# DUF6966 domain-containing protein: minibinder design notes

Target (DUF6966 domain-containing protein, Actinomycetes): MASDPIGELATDIDALLALFERVDEQHWARWARAVRTDIANGDAHCLSRILGVYGGPGSFNDLVIHPMNGHAVNPDDVANANQQLDSLRTRIHQTACDFQHQLRG
Starting binder: MKFYLLKSIEPDSSAKSSEDKIPYIAKIVDEDGKEYEARFAAYRPNQEYLEEAAKQHKVVNAEFFKNADLRPLN

This is the structural model for those sequences.
Amino acid sequence: MASDPIGELATDIDALLALFERVDEQHWARWARAVRTDIANGDAHCLSRILGVYGGPGSFNDLVIHPMNGHAVNPDDVANANQQLDSLRTRIHQTACDFQHQLRG
Amino acid sequence: MKFYLLKSIEPDSSAKSSEDKIPYIAKIVDEDGKEYEARFAAYRPNQEYLEEAAKQHKVVNAEFFKNADLRPLN
């Protein structure tokens, strides 16, 4: 169990926002800002907002950072950008799931 | 990371919709230019993003079609 799951979420969401702003990903940046606002307000709704975007076609898991998607990324940097995205996306999901489970127990 | 180009999408009138999900037929293209018809269901909250992504011909993570019913077209 993370000793400060809200703090970990905030750190990871901030890193994700920085990545999205760097590559000009606007749709998911809006989501990340909404999550960050929930966290700043101490609003447990942040967990619902996070977990609700994971799963299936059309979800956050579909996102690829790529020049063909309009992202401001050089072709040589696509792999590294997506590795950073995948790491943050996975960690945010795990932290949110673990925290939700803790609240139910 | 593997990806597909999402060329088009339409509701799959041959499949039963549900309260939670919309059935779709998509035309997708892999990195080698091979085309597939992908039949899948998408969760309703994902509808707007998915349909806009198809309109824009976005590339998407291939992982999310690995369980879809794919039929080669070429």

Every structure and every effect on binding described here is the output of a prediction model; none has been measured in a laboratory.

## Strands 3 and 4 of the binder

Step 1 is the substitution V60L on strand 4 of the binder. The V60L variant is predicted to bind the target less avidly than the working design, so V60 stays. V60 only grazes the target's D62 and V64. The model gives no reliable placement for L60, so its contacts can't be compared. One plausible reading is that the larger leucine crowds a spot where valine already fits.

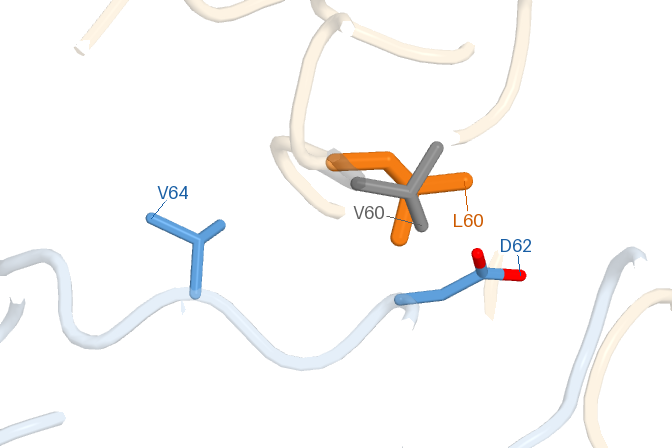
Close-up of V60L, with the old side chain in gray, the new one in orange and the target's D62 and V64 in blue. In every panel, a dashed line is a polar contact in that particular model; some don't hold up in repeat predictions, and the text doesn't count them.

Step 2 combines A41I on strand 3, K58R in the loop before strand 4, and N61F on strand 4. With the working design as the baseline, the trio is predicted to lower affinity for the target by a wide margin, and it is dropped. In the working design A41 makes slight contact with the target's P57, and K58 lies against its N69. The binder's N61 does more: its side chain hydrogen-bonds to the backbone of the target's N61, and its own backbone pairs with that of D62. Phenylalanine's side chain can't make that hydrogen bond, which probably hurts, but the three changes can't be separated here.

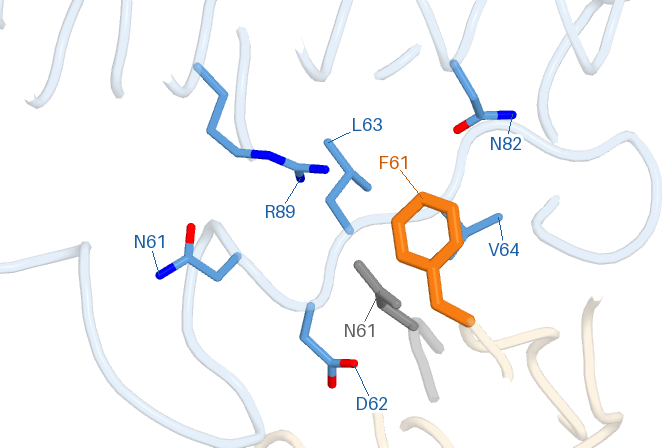
Close-up of N61F beside the target's N61, D62, L63, V64, N82 and R89.

Step 3 is A42M, on strand 3. Seemingly, the variant's predicted affinity for the target is lower than that of the working design, and A42 is kept. This alanine sits at the edge of the contact with the target's P57, touching it only lightly. Methionine is much longer, and it may simply be too big for the space, though the variant's own pose is too uncertain to confirm that.

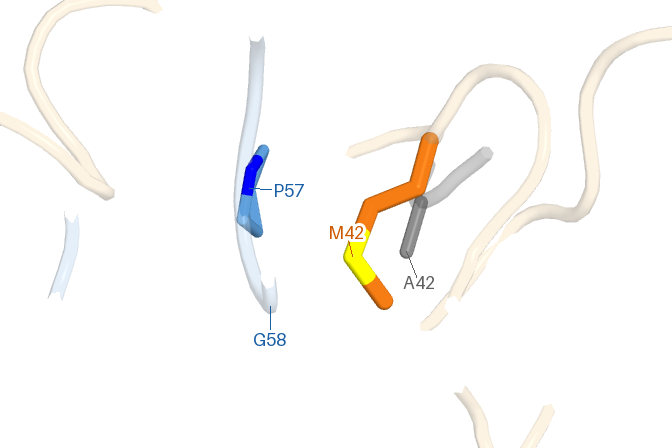
Close-up of A42M, laid onto the earlier design's pose, with the target's P57 and G58.

Step 4 returns to strand 4 with N61R alone. The N61R mutant should, by the model's estimate, bind the target just as the working design does, so nothing is carried forward. R61 keeps both the side-chain hydrogen bond to the backbone of the target's N61 and the backbone pairing with D62. It also reaches the target's V64 and R89 and forms a salt bridge with D86. The new attraction to D86 may be offset by the like charge of R89 close by.

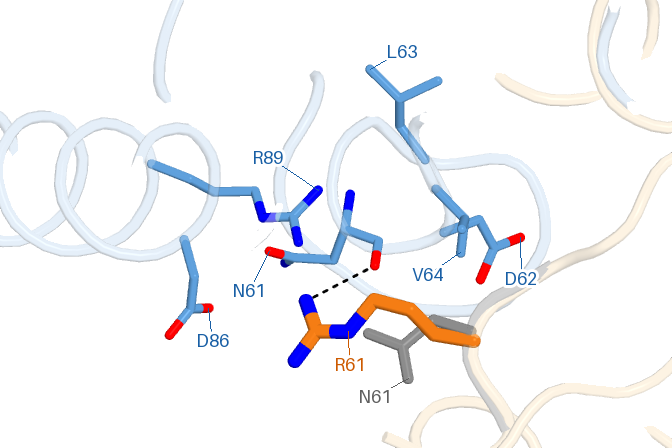
Close-up of N61R with the target's N61, D62, L63, V64, D86 and R89.

Step 5 joins A42F on strand 3, V59H on strand 4 and F64N in the loop after it. This variant is built from the working design and, toward the target, is predicted to be much the weaker binder; all three residues revert. V59 rests on the target's H66 and M68 while its backbone hydrogen-bonds to N69, and the binder's F64 covers the target's N61 and D62. Two of the substitutions put polar side chains where nonpolar ones made contact, a likely cost, though no single change can be blamed.

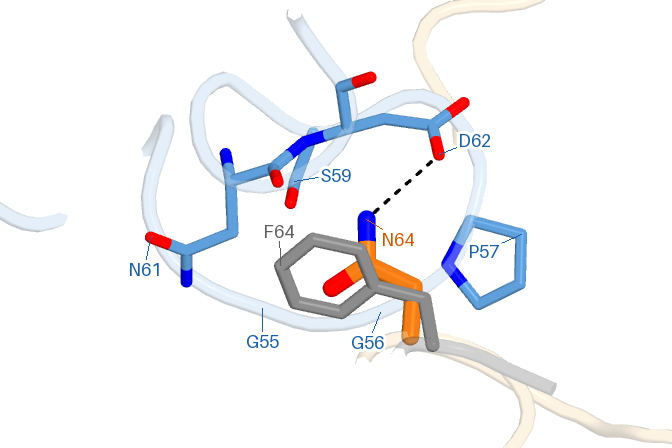
Close-up of F64N with the target's G55, G56, P57, S59, N61 and D62.

## The N69 contact and the binder's helix

Step 6 is K58E, a reversal of charge in the loop leading into strand 4. K58E is predicted to be strongly unfavorable for binding, and lysine stays. K58 lies along the target's N69. Glutamate is shorter as well as negative, so it probably can't replace that contact. The size of the predicted loss is still more than this one contact explains.

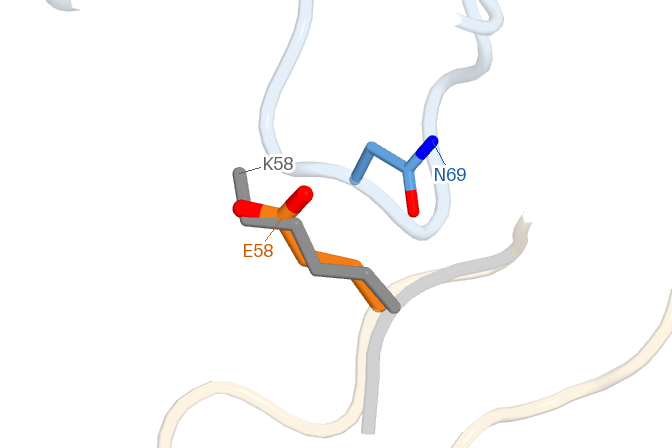
Close-up of K58E with the target's N69.

Step 7 brings together F40Y on strand 3, N46M on helix 1 and V59I on strand 4. The combined variant is predicted to bind the target less avidly than the working design, which is left unchanged. F40 packs against the target's P57. N46 lies over G58 and S59, and its side chain hydrogen-bonds to the backbone of G55 and P57. Methionine can't make those hydrogen bonds, which may account for part of the loss; the shares of F40Y and V59I remain unknown.

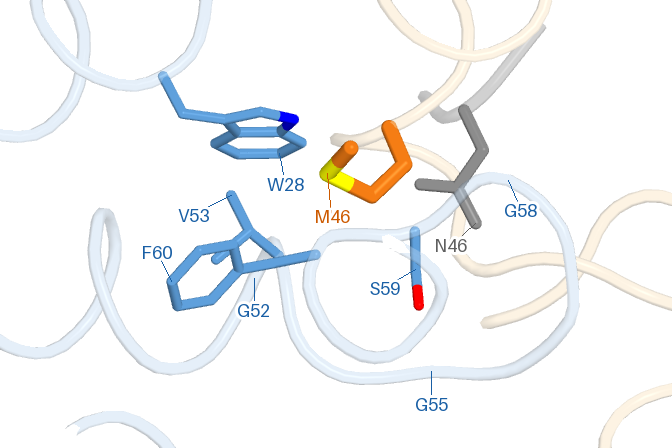
Close-up of N46M with the target's W28, G52, V53, G55, G58, S59 and F60.

Step 8 is V59L on its own. With the working design as the baseline, V59L is predicted to raise affinity for the target, and L59 joins the working design. The listed contacts are the same before and after: the side chain rests on the target's H66 and M68, and the residue's backbone hydrogen-bonds to N69. The contacts therefore don't explain the gain, although leucine's extra bulk may cover the two target side chains more fully.

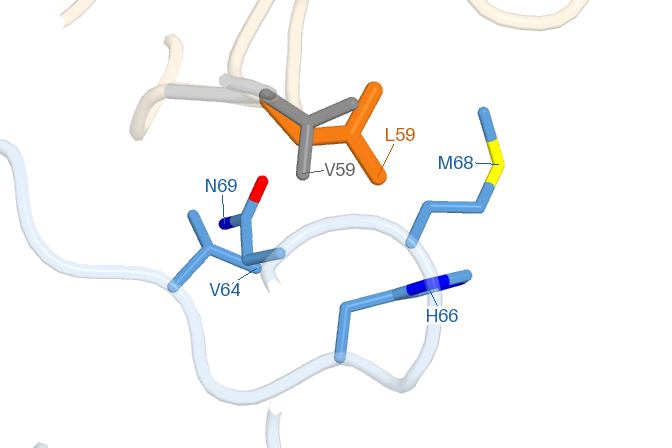
Close-up of V59L with the target's V64, H66, M68 and N69.

Step 9 changes F40W and A41W on strand 3 together with Y49S on helix 1. Seemingly, this variant's predicted affinity for the target is far lower than that of the working design, and none of the three is kept. Y49 packs against the target's H27, W28 and G58 and also hydrogen-bonds to W28. Serine has no ring to cover that surface, a probable part of the loss, while the two tryptophans add bulk near P57 with an effect that can't be told apart.

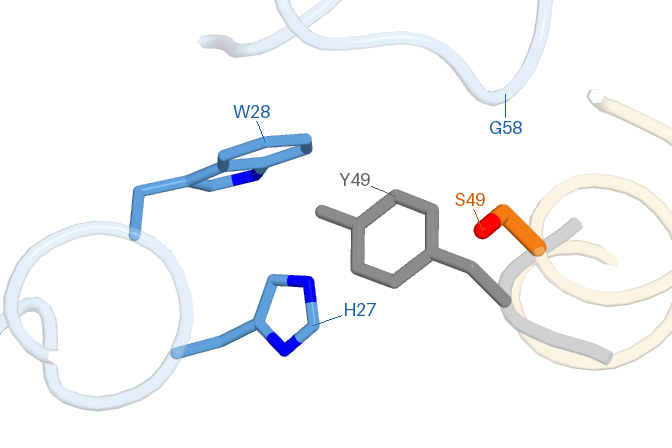
Close-up of Y49S with the target's H27, W28 and G58.

Step 10 is K58S. The K58S mutant should, on the model's prediction, bind the target less avidly than the working design, so K58 remains. The short serine hardly reaches the target's N69, where lysine lay against it. Over on the helix, N46 trades its side-chain hydrogen bond to the backbone of P57 for one between the two backbones. Lost reach at N69 is the simplest explanation.

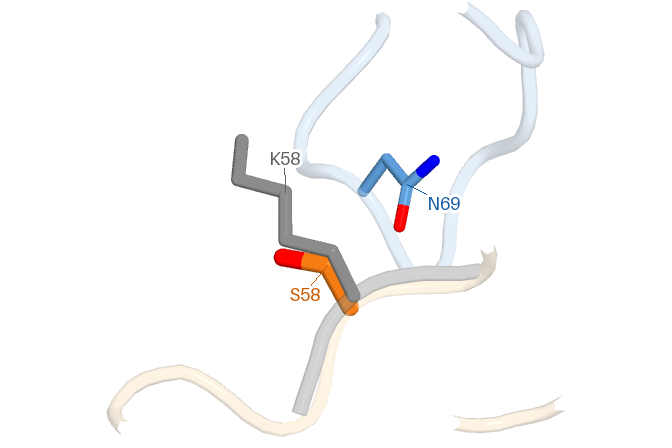
Close-up of K58S with the target's N69.

## L59 and the residues around it

Step 11 combines F40L on strand 3, L50Q on helix 1 and L59E on strand 4. Built from the working design, this variant is predicted to be by far the weaker binder of the target, and it is set aside. F40 packs on the target's P57, L50 on G58, and L59 on H66 and M68. L59E places a negative charge, and L50Q a polar group, where nonpolar side chains sat. Both probably cost something, but the step doesn't divide the blame.

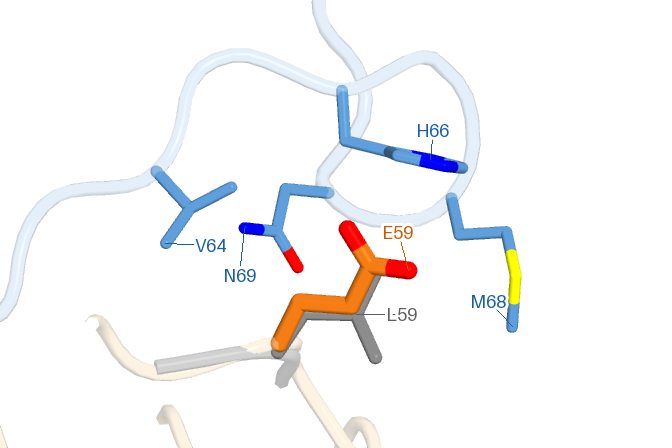
Close-up of L59E, laid onto the earlier design's pose, with the target's V64, H66, M68 and N69.

Step 12 holds A42Y, Y49A and L59Y. The set is predicted to be strongly unfavorable for binding, and the working design stands. By now A42 packs against the target's P57. Y49A removes the ring that covers H27, W28 and G58 along with the hydrogen bond to W28, while the other two substitutions insert large rings in place of smaller side chains. Losing the tyrosine is a likely contributor, not a proven one.

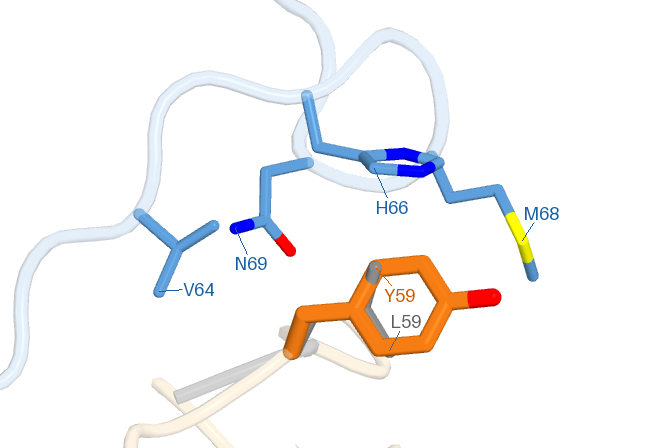
Close-up of L59Y with the target's V64, H66, M68 and N69.

Step 13 pairs F3M on strand 1 with A41L on strand 3 and F64L in the loop after strand 4. The variant is predicted to bind the target less avidly than the working design, and all three positions go back. M3 still packs on the target's V64 and H66, and L41 brushes P57 just as A41 did. The visible difference is at position 64, where phenylalanine touches both P57 and D62 but leucine reaches only D62. That smaller reach may matter, although the substitutions were not tested apart.

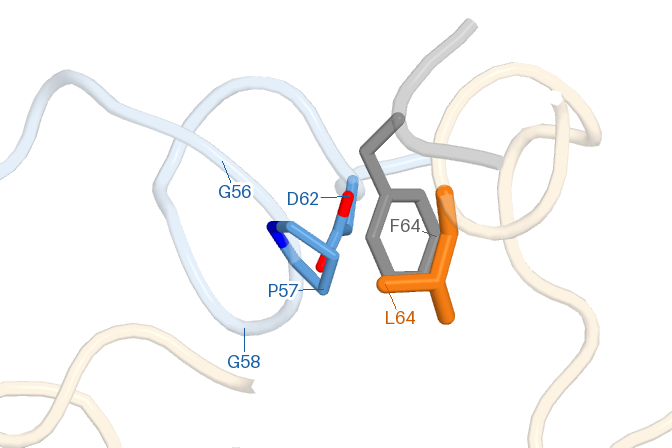
Close-up of F64L with the target's G56, P57, G58 and D62.

Step 14 makes M1Q at the start of the chain, K58L in the loop and L59Q on strand 4. With the working design as the baseline, the trio is predicted to lower affinity for the target severely, and it is not adopted. M1 packs on the target's V64 and N82. M1Q and L59Q exchange nonpolar side chains for polar ones, and K58L gives up the charge beside N69. Each is a plausible loss, and the step can't rank them.

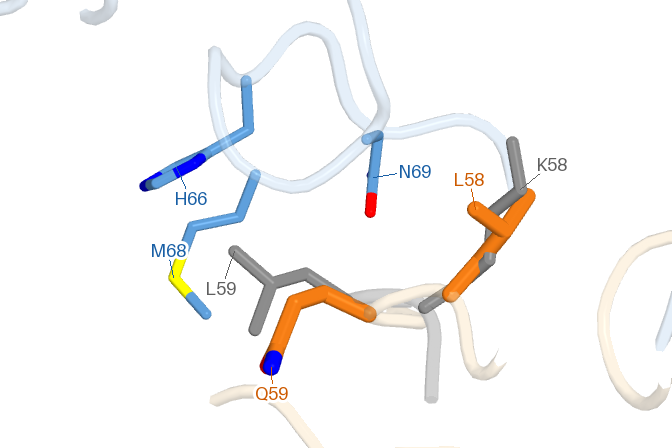
Close-up of L59Q and K58L with the target's H66, M68 and N69.

Step 15 gathers Y49F on helix 1, K58I in the loop and L59I on strand 4. Seemingly, the predicted affinity for the target is much lower than that of the working design, which keeps its Y49, K58 and L59. Phenylalanine retains the ring but lacks the hydroxyl, so it can't hydrogen-bond to the target's W28 through its side chain. Isoleucine also removes the charge at position 58. Either could contribute, and L59I can't be judged separately.

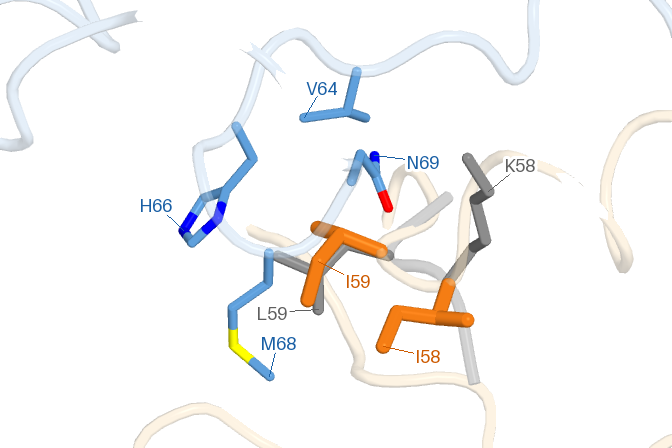
Close-up of L59I and K58I with the target's V64, H66, M68 and N69.

## The helix, the far loop and strand 1

Step 16 combines N46H on helix 1, F64M in the loop after strand 4 and D69E on strand 5. The mutant should, by prediction, bind the target more avidly than the working design, and all three substitutions are carried forward. H46 packs on the target's V53, G58 and S59 and hydrogen-bonds to the backbone of G55, whereas N46 packed on G58 alone and bonded to the backbone of P57. M64 keeps the contacts with P57 and D62, and position 69 has no lasting contact either way. The broader aromatic side chain at 46 may help, but the gain belongs to the trio.

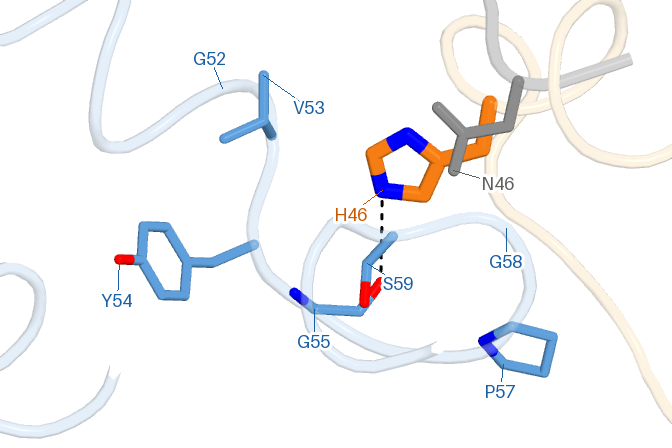
Close-up of N46H with the target's G52, V53, Y54, G55, P57, G58 and S59.

Step 17 introduces F3I on strand 1, Y43F on strand 3 and E63R in the loop after strand 4. Built from the working design, this variant is predicted to be the stronger binder of the target, and all three substitutions are adopted. The contacts don't explain why. I3 keeps V64 but gives up H66, F43 only skims G55 where Y43 packed on it, and R63 gains a faint touch on the target's N61. The binder's own N61 loses its side-chain hydrogen bond to the backbone of that same target residue.

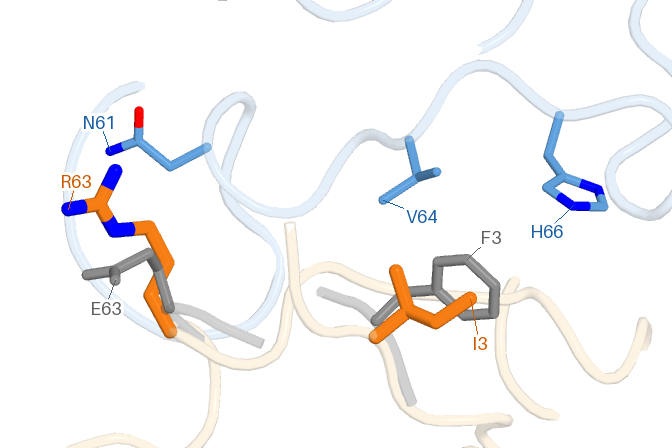
Close-up of F3I and E63R with the target's N61, V64 and H66.

Final design: MKIYLLKSIEPDSSAKSSEDKIPYIAKIVDEDGKEYEARFAAFRPHQEYLEEAAKQHKLVNARMFKNAELRPLN

This last variant is the best of the run, and its predicted binding is far better than the starting binder's. It carries F3I, Y43F, N46H, V59L, E63R, F64M and D69E. Its interface is confidently modelled. The side chain of K58 now hydrogen-bonds to the backbone of the target's N69, while H46 keeps its packing but no longer shows the bond to G55.

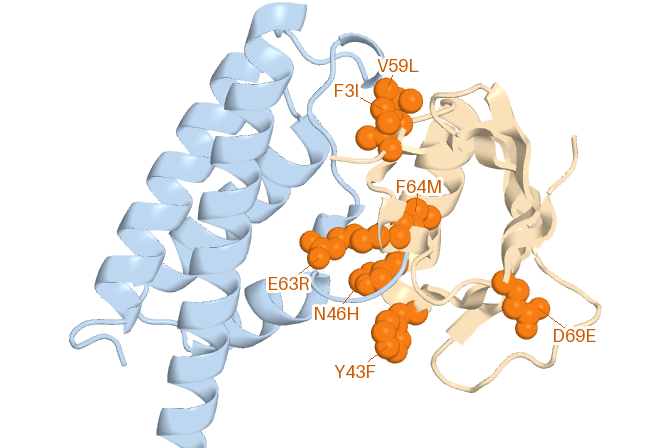
The whole final complex, with the target in pale blue, the binder in pale orange and the side chains that differ from the start as orange spheres.

## What this target wants from a binder

The clearest lessons come from substitutions made alone. At position 59, facing the target's H66 and M68, the predictions favor leucine over valine. Glutamate, glutamine, histidine, tyrosine and isoleucine all appear there only in losing combinations, so the case against each is suggestive. At position 58, beside N69, they favor lysine: glutamate and serine each do worse alone, and arginine, leucine and isoleucine fall in losing groups. Small side chains are favored at 42, near P57, and at 60, near D62 and V64, where A42M and V60L each lose.

On the helix, the predictions favor keeping Y49, whose ring and hydrogen bond both engage the target around W28. Serine, alanine and phenylalanine all lose there, though always in company. Histidine at 46 and methionine at 64 belong to a winning trio, which supports them without proving either. Position 61 tolerates arginine in place of asparagine with no predicted gain.

Elsewhere the advice is looser. Nonpolar side chains at 1, 40 and 50 sit well in the final model, and their replacements lost only in groups. Isoleucine at 3 arrives with a gain that the contacts leave unexplained. Overall, the predictions favor a nonpolar surface against H66, M68, P57 and G58, a lysine at N69 and a tyrosine at W28. They advise against placing charge at position 59 or extra bulk at 42 and 60.